# An antibody Fv against an XRE-family helix-turn-helix regulator

The target is a transcriptional regulator with an XRE-family HTH domain from *Pseudochelatococcus contaminans*.

Target sequence: MITPTQSKMARAALDWSIRDLARQAAVGVSTVTRFENGQGEPIPATVQAIKLALEAEGIRFTEHGVEMPALGGNDE

Starting antibody, heavy chain (H:) and light chain (L:), each numbered sequentially as shown: VH: EVQLVESGGGLVQPKGSLKLSCATSGFTFSDYIMHWVRQAPGKDLEWVARIGTEYVNYATYYAASVKDRITISRDDSQSMLYLEMNSLRSEDTAMYYCVRSNVRRGGQVMAFWGQGTTLTVSS VL: EIQMTQTTSSLSASLGDRVTISCRASQDISNFLNWYQQQPDGAVKLLIYYTSKLYSGVPSRFSGSGSGTDYSLTITNLEQEDIATYFCQQRYIPPRTFGGGTKLEIK

The structures and binding outcomes below are all computed estimates, drawn from modelled interfaces; none has been measured.

## CDR-H1 and CDR-H2 beside Arg60

The first variant combined H:D31S in CDR-H1, H:Y55E in CDR-H2 and L:K53Y in CDR-L2. Together they were predicted to diminish binding severely, so the starting antibody remained the working design. H:Asp31 had formed a salt bridge with target Arg60, and L:Lys53 one with target Asp15. H:Tyr55 had packed on Glu55 and Arg60, with side-chain hydrogen bonds to Glu55 and the backbone of Phe61. The new side chains could not be placed reliably. A likely factor is charge: two salt bridges were given up, and an acid was set beside target Glu55.

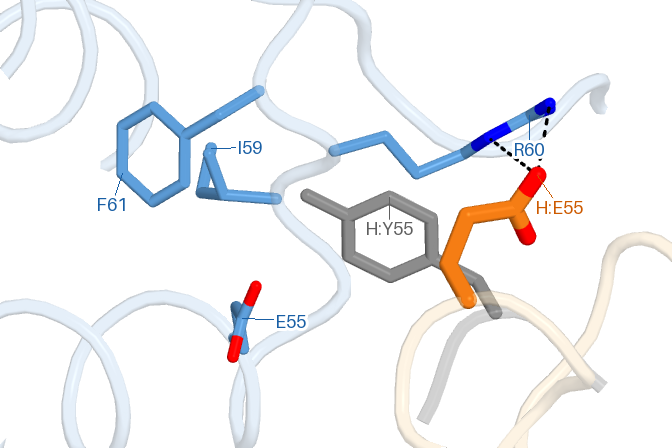
H:Y55E, with the old side chain in gray, the new one in orange and target Glu55, Ile59, Arg60 and Phe61 in blue. In every panel, a dashed line is a polar contact in that particular model; the discussion ignores those that don't recur across predictions.

The next variant carried H:Y55Q, with H:Q108Y and H:F112R in CDR-H3. It was predicted to destabilize the complex badly, and the working design stood. Besides the Tyr55 contacts, H:Gln108 had packed on target Glu57 and hydrogen-bonded to it through both backbone and side chain, while H:Phe112 had packed on Asp75. No trustworthy arrangement replaced these. Glutamine is polar but has no aromatic ring, which may have cost packing at position 55; the three effects cannot be separated.

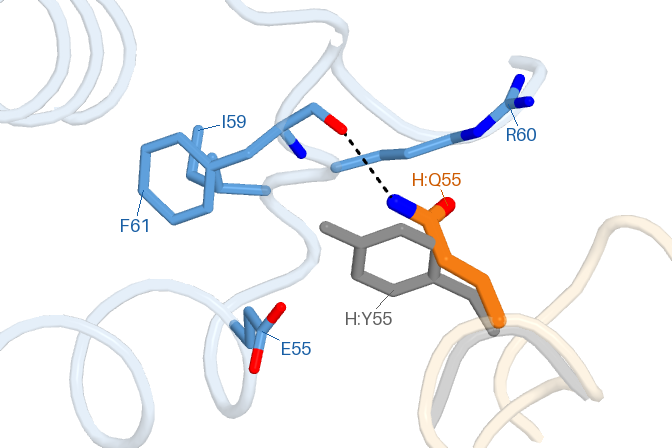
H:Y55Q in close-up, near target Glu55, Ile59, Arg60 and Phe61.

## The Arg23 face and the CDR-H3 loop

H:I33L in CDR-H1 was paired with L:Y92D in CDR-L3. Predicted binding was essentially unchanged, and the edits were not carried forward. Position H:33 only grazed the target, near Ala56 and Gly58 before and Ala56 alone after. L:Asp92 kept the packing on target Arg23 and the backbone hydrogen bond to Gln24, then added a salt bridge to Arg23 and a side-chain hydrogen bond to Gln24. Acid facing arginine is sound chemistry, but L:Asp28 already paired with Arg23, which may be why the extra charge brought no benefit.

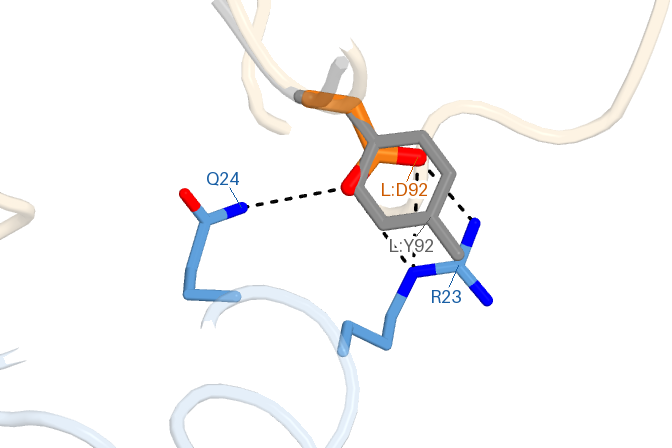
L:Y92D beside target Arg23 and Gln24.

H:G107M was tested alone in CDR-H3. This single edit was predicted to diminish binding drastically, and the working design was kept. Glycine had made only slight contact with target Leu14, Trp16 and Glu57, and the methionine had no dependable modelled position. Since little direct contact was at stake, the likelier problem is size: a long side chain where there had been none.

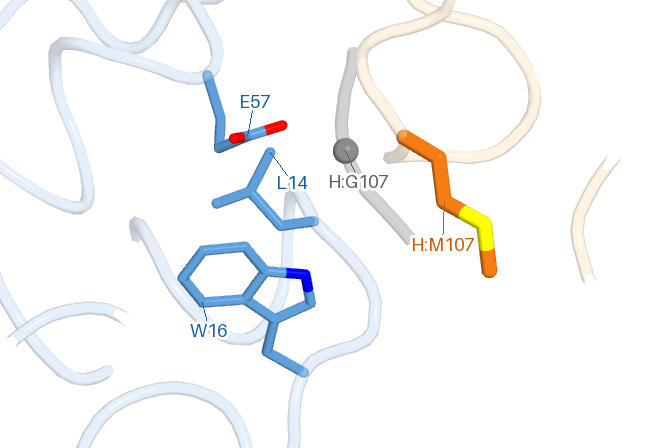
H:G107M near target Leu14, Trp16 and Glu57.

Three heavy-chain edits followed: H:Y32Q in CDR-H1, H:Y55P in CDR-H2 and H:G106N in CDR-H3. The combination was predicted to weaken binding plainly, and none was retained. H:Tyr32 had packed on target Ala70, and H:Tyr55 had held Glu55, Arg60 and the Phe61 backbone. H:Gly106 had made backbone hydrogen bonds to Leu14 and Trp16. The replacements were not resolved with confidence. Losing two aromatic rings at once may have reduced packing, though the share of each edit is unknown.

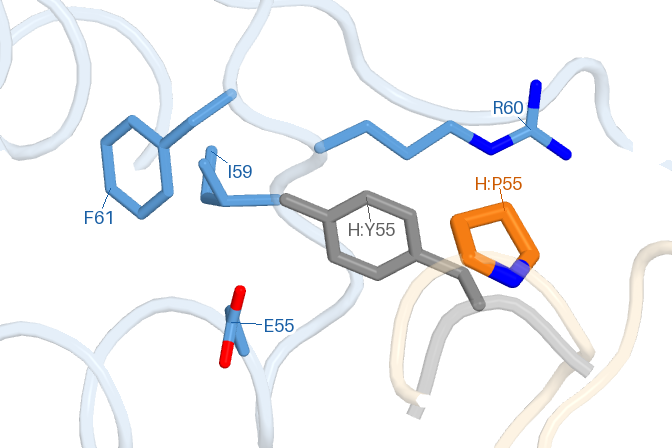
H:Y55P, with target Glu55, Ile59, Arg60 and Phe61 drawn.

H:F112Y, near the end of CDR-H3, was a single edit. It was predicted to leave binding about where it was, so the working design did not change. Both phenylalanine and tyrosine packed on target Asp75. Tyrosine preserves the aromatic ring, which probably explains the similar result. The model also lost the salt bridge between H:Asp31 and target Arg60, with no evident penalty.

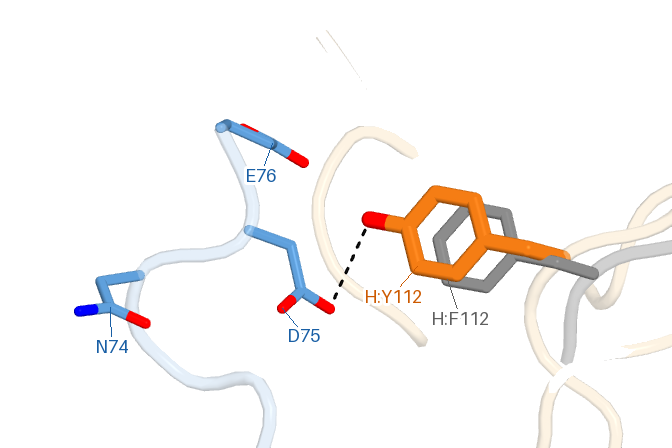
H:F112Y near target Asn74, Asp75 and Glu76.

H:V103I, also in CDR-H3, was another single edit. It was predicted to boost binding, and it became part of the working design. Valine had packed on target Met68. Isoleucine packed on Met68, Gly58 and Ala70, and the residue's backbone gained a hydrogen bond with that of Ala70. Elsewhere, the L:Tyr92 side chain gained a hydrogen bond to Arg23. The slightly larger hydrophobic side chain probably filled this nonpolar patch better.

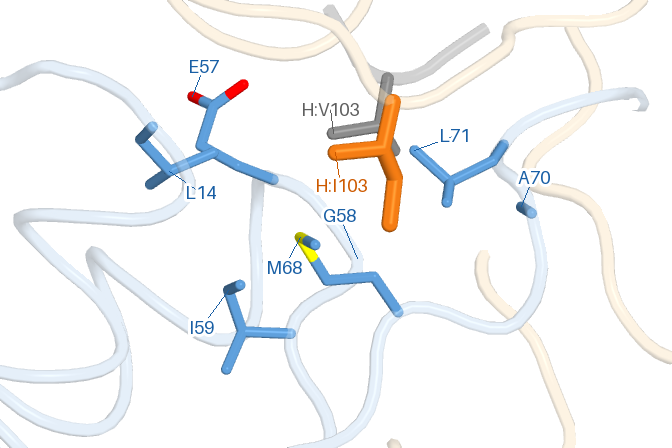
H:V103I among target Leu14, Glu57, Gly58, Ile59, Met68, Ala70 and Leu71.

On that design, H:D31V, H:G106Y and L:Y92V were combined. The predicted outcome was roughly level, and the edits were dropped. H:Val31 lost the salt bridge to target Arg60 and merely brushed its surroundings. H:Tyr106 kept the backbone bonds to Leu14 and Trp16 while its side chain packed on and hydrogen-bonded to Asp15. L:Val92 still packed on Arg23 but lost its hydrogen bonds to Arg23 and Gln24. New polar contact at Asp15 may have offset losses elsewhere, though the bundle cannot show this.

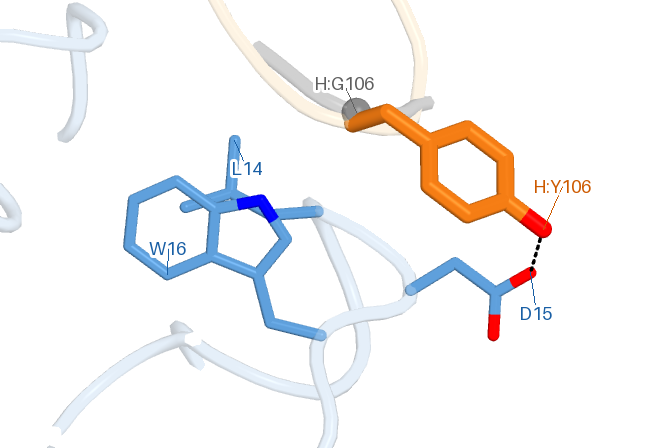
H:G106Y beside target Leu14, Asp15 and Trp16.

## Light-chain contacts and the Glu55 edge

The next variant joined H:S101D in CDR-H3 with L:F32N in CDR-L1 and L:Y50F in CDR-L2. It was predicted to destabilize the complex severely, leaving the working design in place. H:Ser101 had no steady target contact. L:Phe32 had packed on target Trp16 and Asp20, and L:Tyr50 had lightly touched Asp15 and Asp20. The new contacts could not be read with confidence. Replacing a ring beside Trp16 with small, polar asparagine is a plausible cause, but the acid at H:101 cannot be excluded.

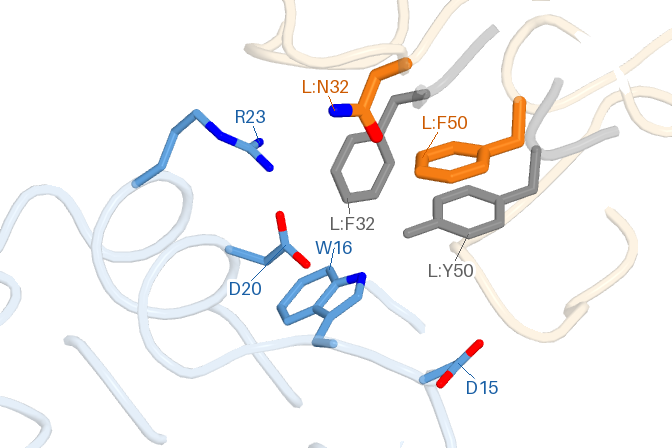
L:F32N and L:Y50F near target Asp15, Trp16, Asp20 and Arg23.

H:G52N in CDR-H2 was combined with H:N102V in CDR-H3. The pair was predicted to stabilize the complex, and both edits entered the working design. H:Gly52 had made no steady contact; the H:Asn52 side chain hydrogen-bonded to the backbone of target Glu55. H:Val102 packed on Leu71, as asparagine had. H:Val56 regained packing on Glu55, while L:Tyr92 lost its side-chain bond to Arg23. A polar side chain facing exposed backbone and a nonpolar one facing leucine both make sense, but the credit must be shared.

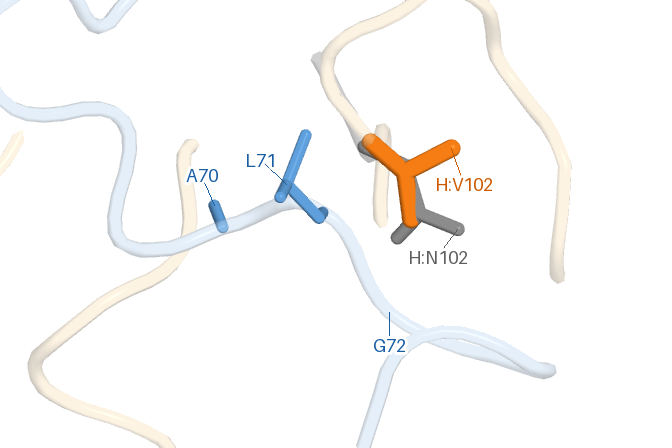
H:N102V near target Ala70, Leu71 and Gly72.

H:D31T, L:F32H in CDR-L1 and L:R96K in CDR-L3 came next. Together they were predicted to diminish binding plainly, and the working design was unchanged. H:Thr31 lost the salt bridge to target Arg60. L:His32 exchanged packing on Trp16 and Asp20 for hydrogen bonds to Asp20 and Arg23. L:Lys96 only skimmed Glu57, where arginine had formed a salt bridge. Two lost charge pairs may explain much of the drop, but no single edit can be blamed.

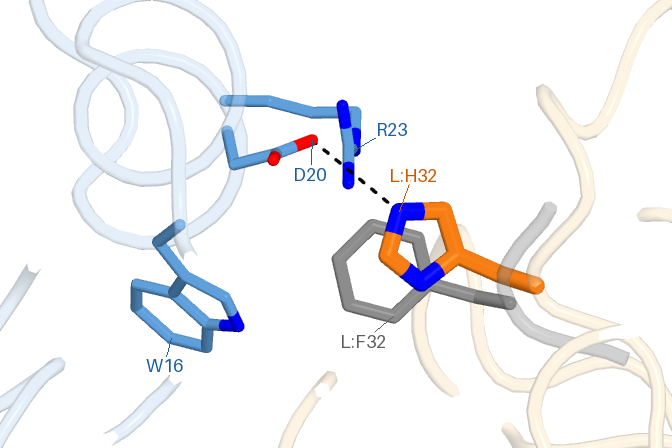
L:F32H near target Trp16, Asp20 and Arg23.

A heavy-chain set followed: H:Y32L, H:N52L and H:Y55E. Its predicted effect was a very large loss of binding, so nothing was carried forward. H:Tyr32 had packed on target Ala70 and Gly72 and hydrogen-bonded to the Gly72 backbone. H:Asn52 had bonded to the Glu55 backbone, and H:Tyr55 had packed on Glu55 and Arg60. The replacements had no reliable placement. Leucine cannot form side-chain hydrogen bonds, so polar contacts at 32 and 52 were probably lost together.

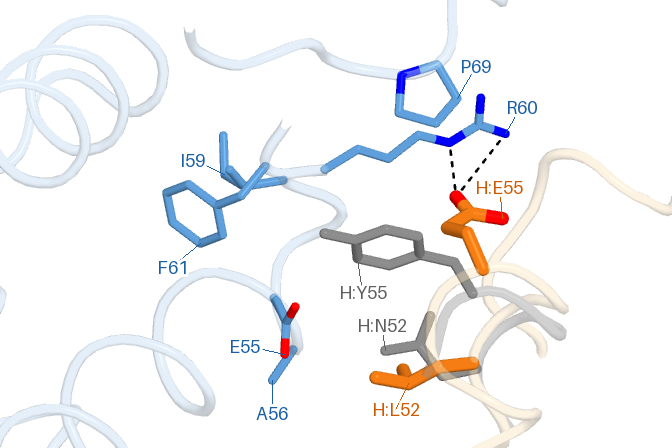
H:Y55E and H:N52L, with target Glu55, Ala56, Ile59, Arg60, Phe61 and Pro69.

H:R50I in CDR-H2 was tested with L:R91Q in CDR-L3. Predicted binding fell sharply, and the working design held. H:Arg50 had scarcely met target Ala56, whereas L:Arg91 had formed a salt bridge with Glu57. The new pose was too uncertain to interpret. Neutral glutamine cannot replace that charge pair, a likely contributor, although H:R50I may also have mattered.

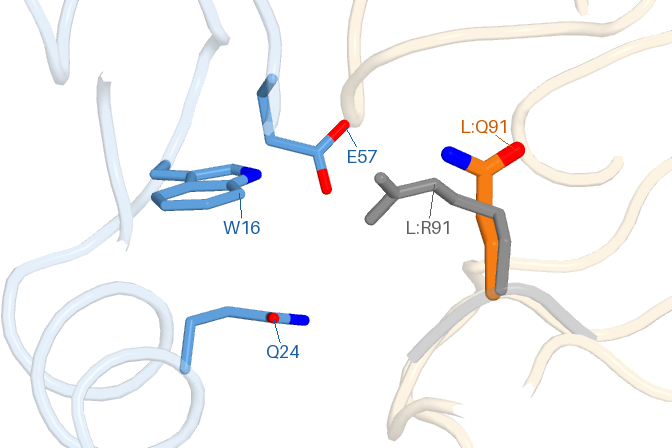
L:R91Q near target Trp16, Gln24 and Glu57.

## CDR-H3 around Glu57 and the CDR-H2 edge

H:Q108Y in CDR-H3 was paired with L:I93Y in CDR-L3. The pair was predicted to destabilize the complex strongly and was not kept. H:Tyr108 retained packing and the backbone hydrogen bond at target Glu57 but lost the side-chain bond to that residue's backbone. L:Tyr93 touched Arg23 less than isoleucine had. H:Val102 also lost its packing on Leu71. Two bulkier aromatic side chains may have been hard to accommodate.

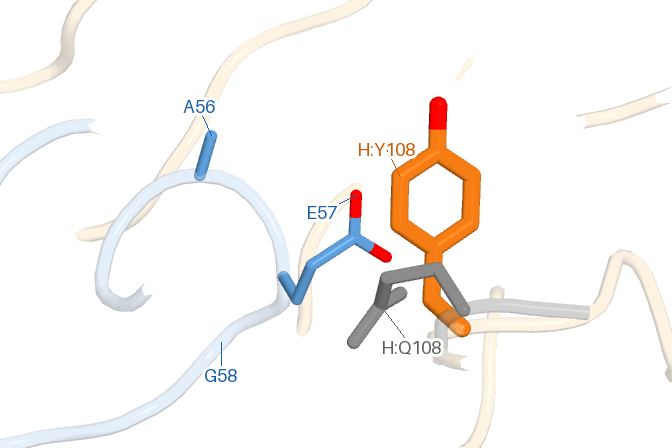
H:Q108Y near target Ala56, Glu57 and Gly58.

The following variant combined H:R104Q and H:Q108S in CDR-H3 with L:Y92T in CDR-L3. It was predicted to boost binding, and all three edits joined the working design. H:Gln104 gave up a side-chain bond to the Leu71 backbone. H:Ser108 kept its backbone bond to and packing on target Glu57, without the side-chain bond. L:Thr92 still packed on Arg23 but lost its backbone bond to Gln24. Meanwhile, H:Ile103 gained a backbone bond with Gly72. Smaller side chains may have let the loop settle better, but the contacts do not settle the matter.

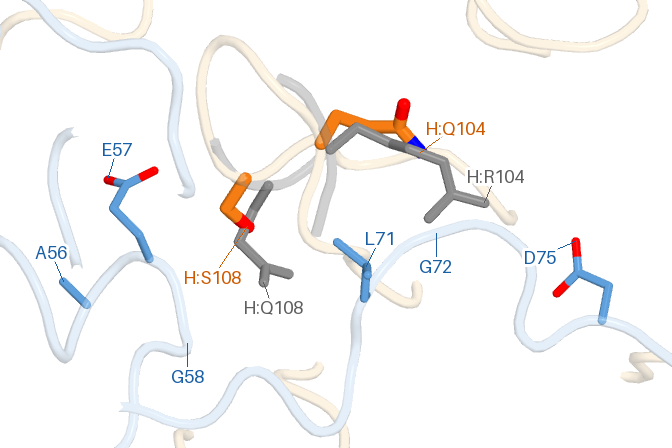
H:R104Q and H:Q108S near target Ala56, Glu57, Gly58, Leu71, Gly72 and Asp75.

H:V109T, in CDR-H3, was made alone. It was predicted to weaken binding plainly, and valine was retained. Neither residue made steady contact with the target, so the interface does not explain the result. Threonine's added polarity may have disturbed packing inside the antibody.

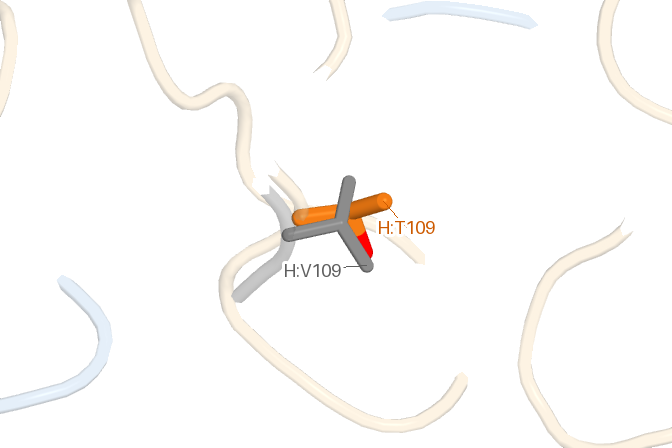
H:V109T, with no target residue close enough to be drawn.

H:Y55K in CDR-H2 was also a lone edit. It was predicted to diminish binding drastically, and tyrosine stayed. Lysine still packed on target Arg60 and gained a salt bridge with Glu67. Yet the light chain lost L:Tyr50 packing on Asp20, the L:Lys53 salt bridge with Asp15 and an L:Arg91 hydrogen bond to Gln24. Placing a positive charge beside Arg60 probably offset the gain at Glu67.

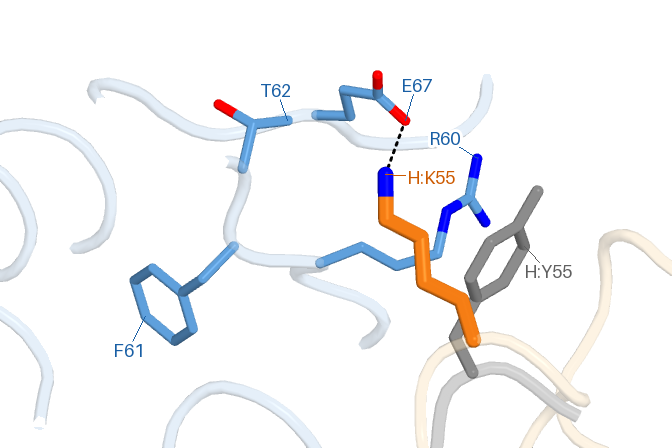
H:Y55K near target Arg60, Phe61, Thr62 and Glu67.

## The final complex

The best design carried H:G52N, H:N102V, H:V103I, H:R104Q, H:Q108S and L:Y92T, and was predicted to bind far more strongly than the starting antibody.

Final sequence: VH: EVQLVESGGGLVQPKGSLKLSCATSGFTFSDYIMHWVRQAPGKDLEWVARINTEYVNYATYYAASVKDRITISRDDSQSMLYLEMNSLRSEDTAMYYCVRSVIQRGGSVMAFWGQGTTLTVSS VL: EIQMTQTTSSLSASLGDRVTISCRASQDISNFLNWYQQQPDGAVKLLIYYTSKLYSGVPSRFSGSGSGTDYSLTITNLEQEDIATYFCQQRTIPPRTFGGGTKLEIK

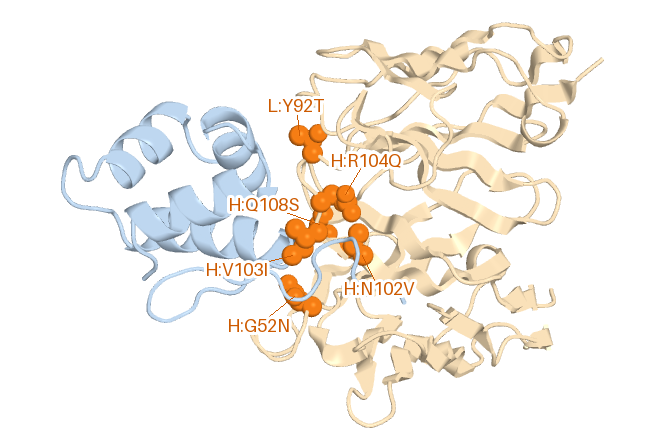
The whole final complex, target in pale blue and binder in pale orange, with the side chains that differ from the start as orange spheres.

## What this target wants from a binder

The predictions favor a snug, mostly nonpolar CDR-H3 against target Gly58 and the Met68–Gly72 stretch. Isoleucine at H:103 has the clearest support, having been tested alone; valine at H:102 fits the same surface but arrived with H:G52N. Glycine at H:107 should stay, since methionine there was very costly. Position H:106 is less clear: asparagine and tyrosine were each tried only in company, with different results. At H:108, serine appeared in a favorable set and tyrosine in two poor ones, which hints at a preference for small side chains. Valine at H:109 is worth keeping despite its lack of target contact.

Beside Arg60, tyrosine at H:55 is the firmest requirement. Lysine failed there alone, and glutamate, glutamine and proline appeared only in losing sets. Asparagine at H:52 offers a plausible bond to the Glu55 backbone. The H:Asp31 salt bridge looks less essential, because the model could lose it without a clear change in predicted binding.

On the light chain, the predictions favor an aromatic residue at L:32 beside Trp16 and Asp20, and positive charge at L:53 and L:91 facing Asp15 and Glu57, though each was disturbed only within a combination. Position L:92 appears tolerant, with threonine part of the best design. The main things to avoid are bulk at H:107, replacement of H:Tyr55, and the loss of several charge pairs at once.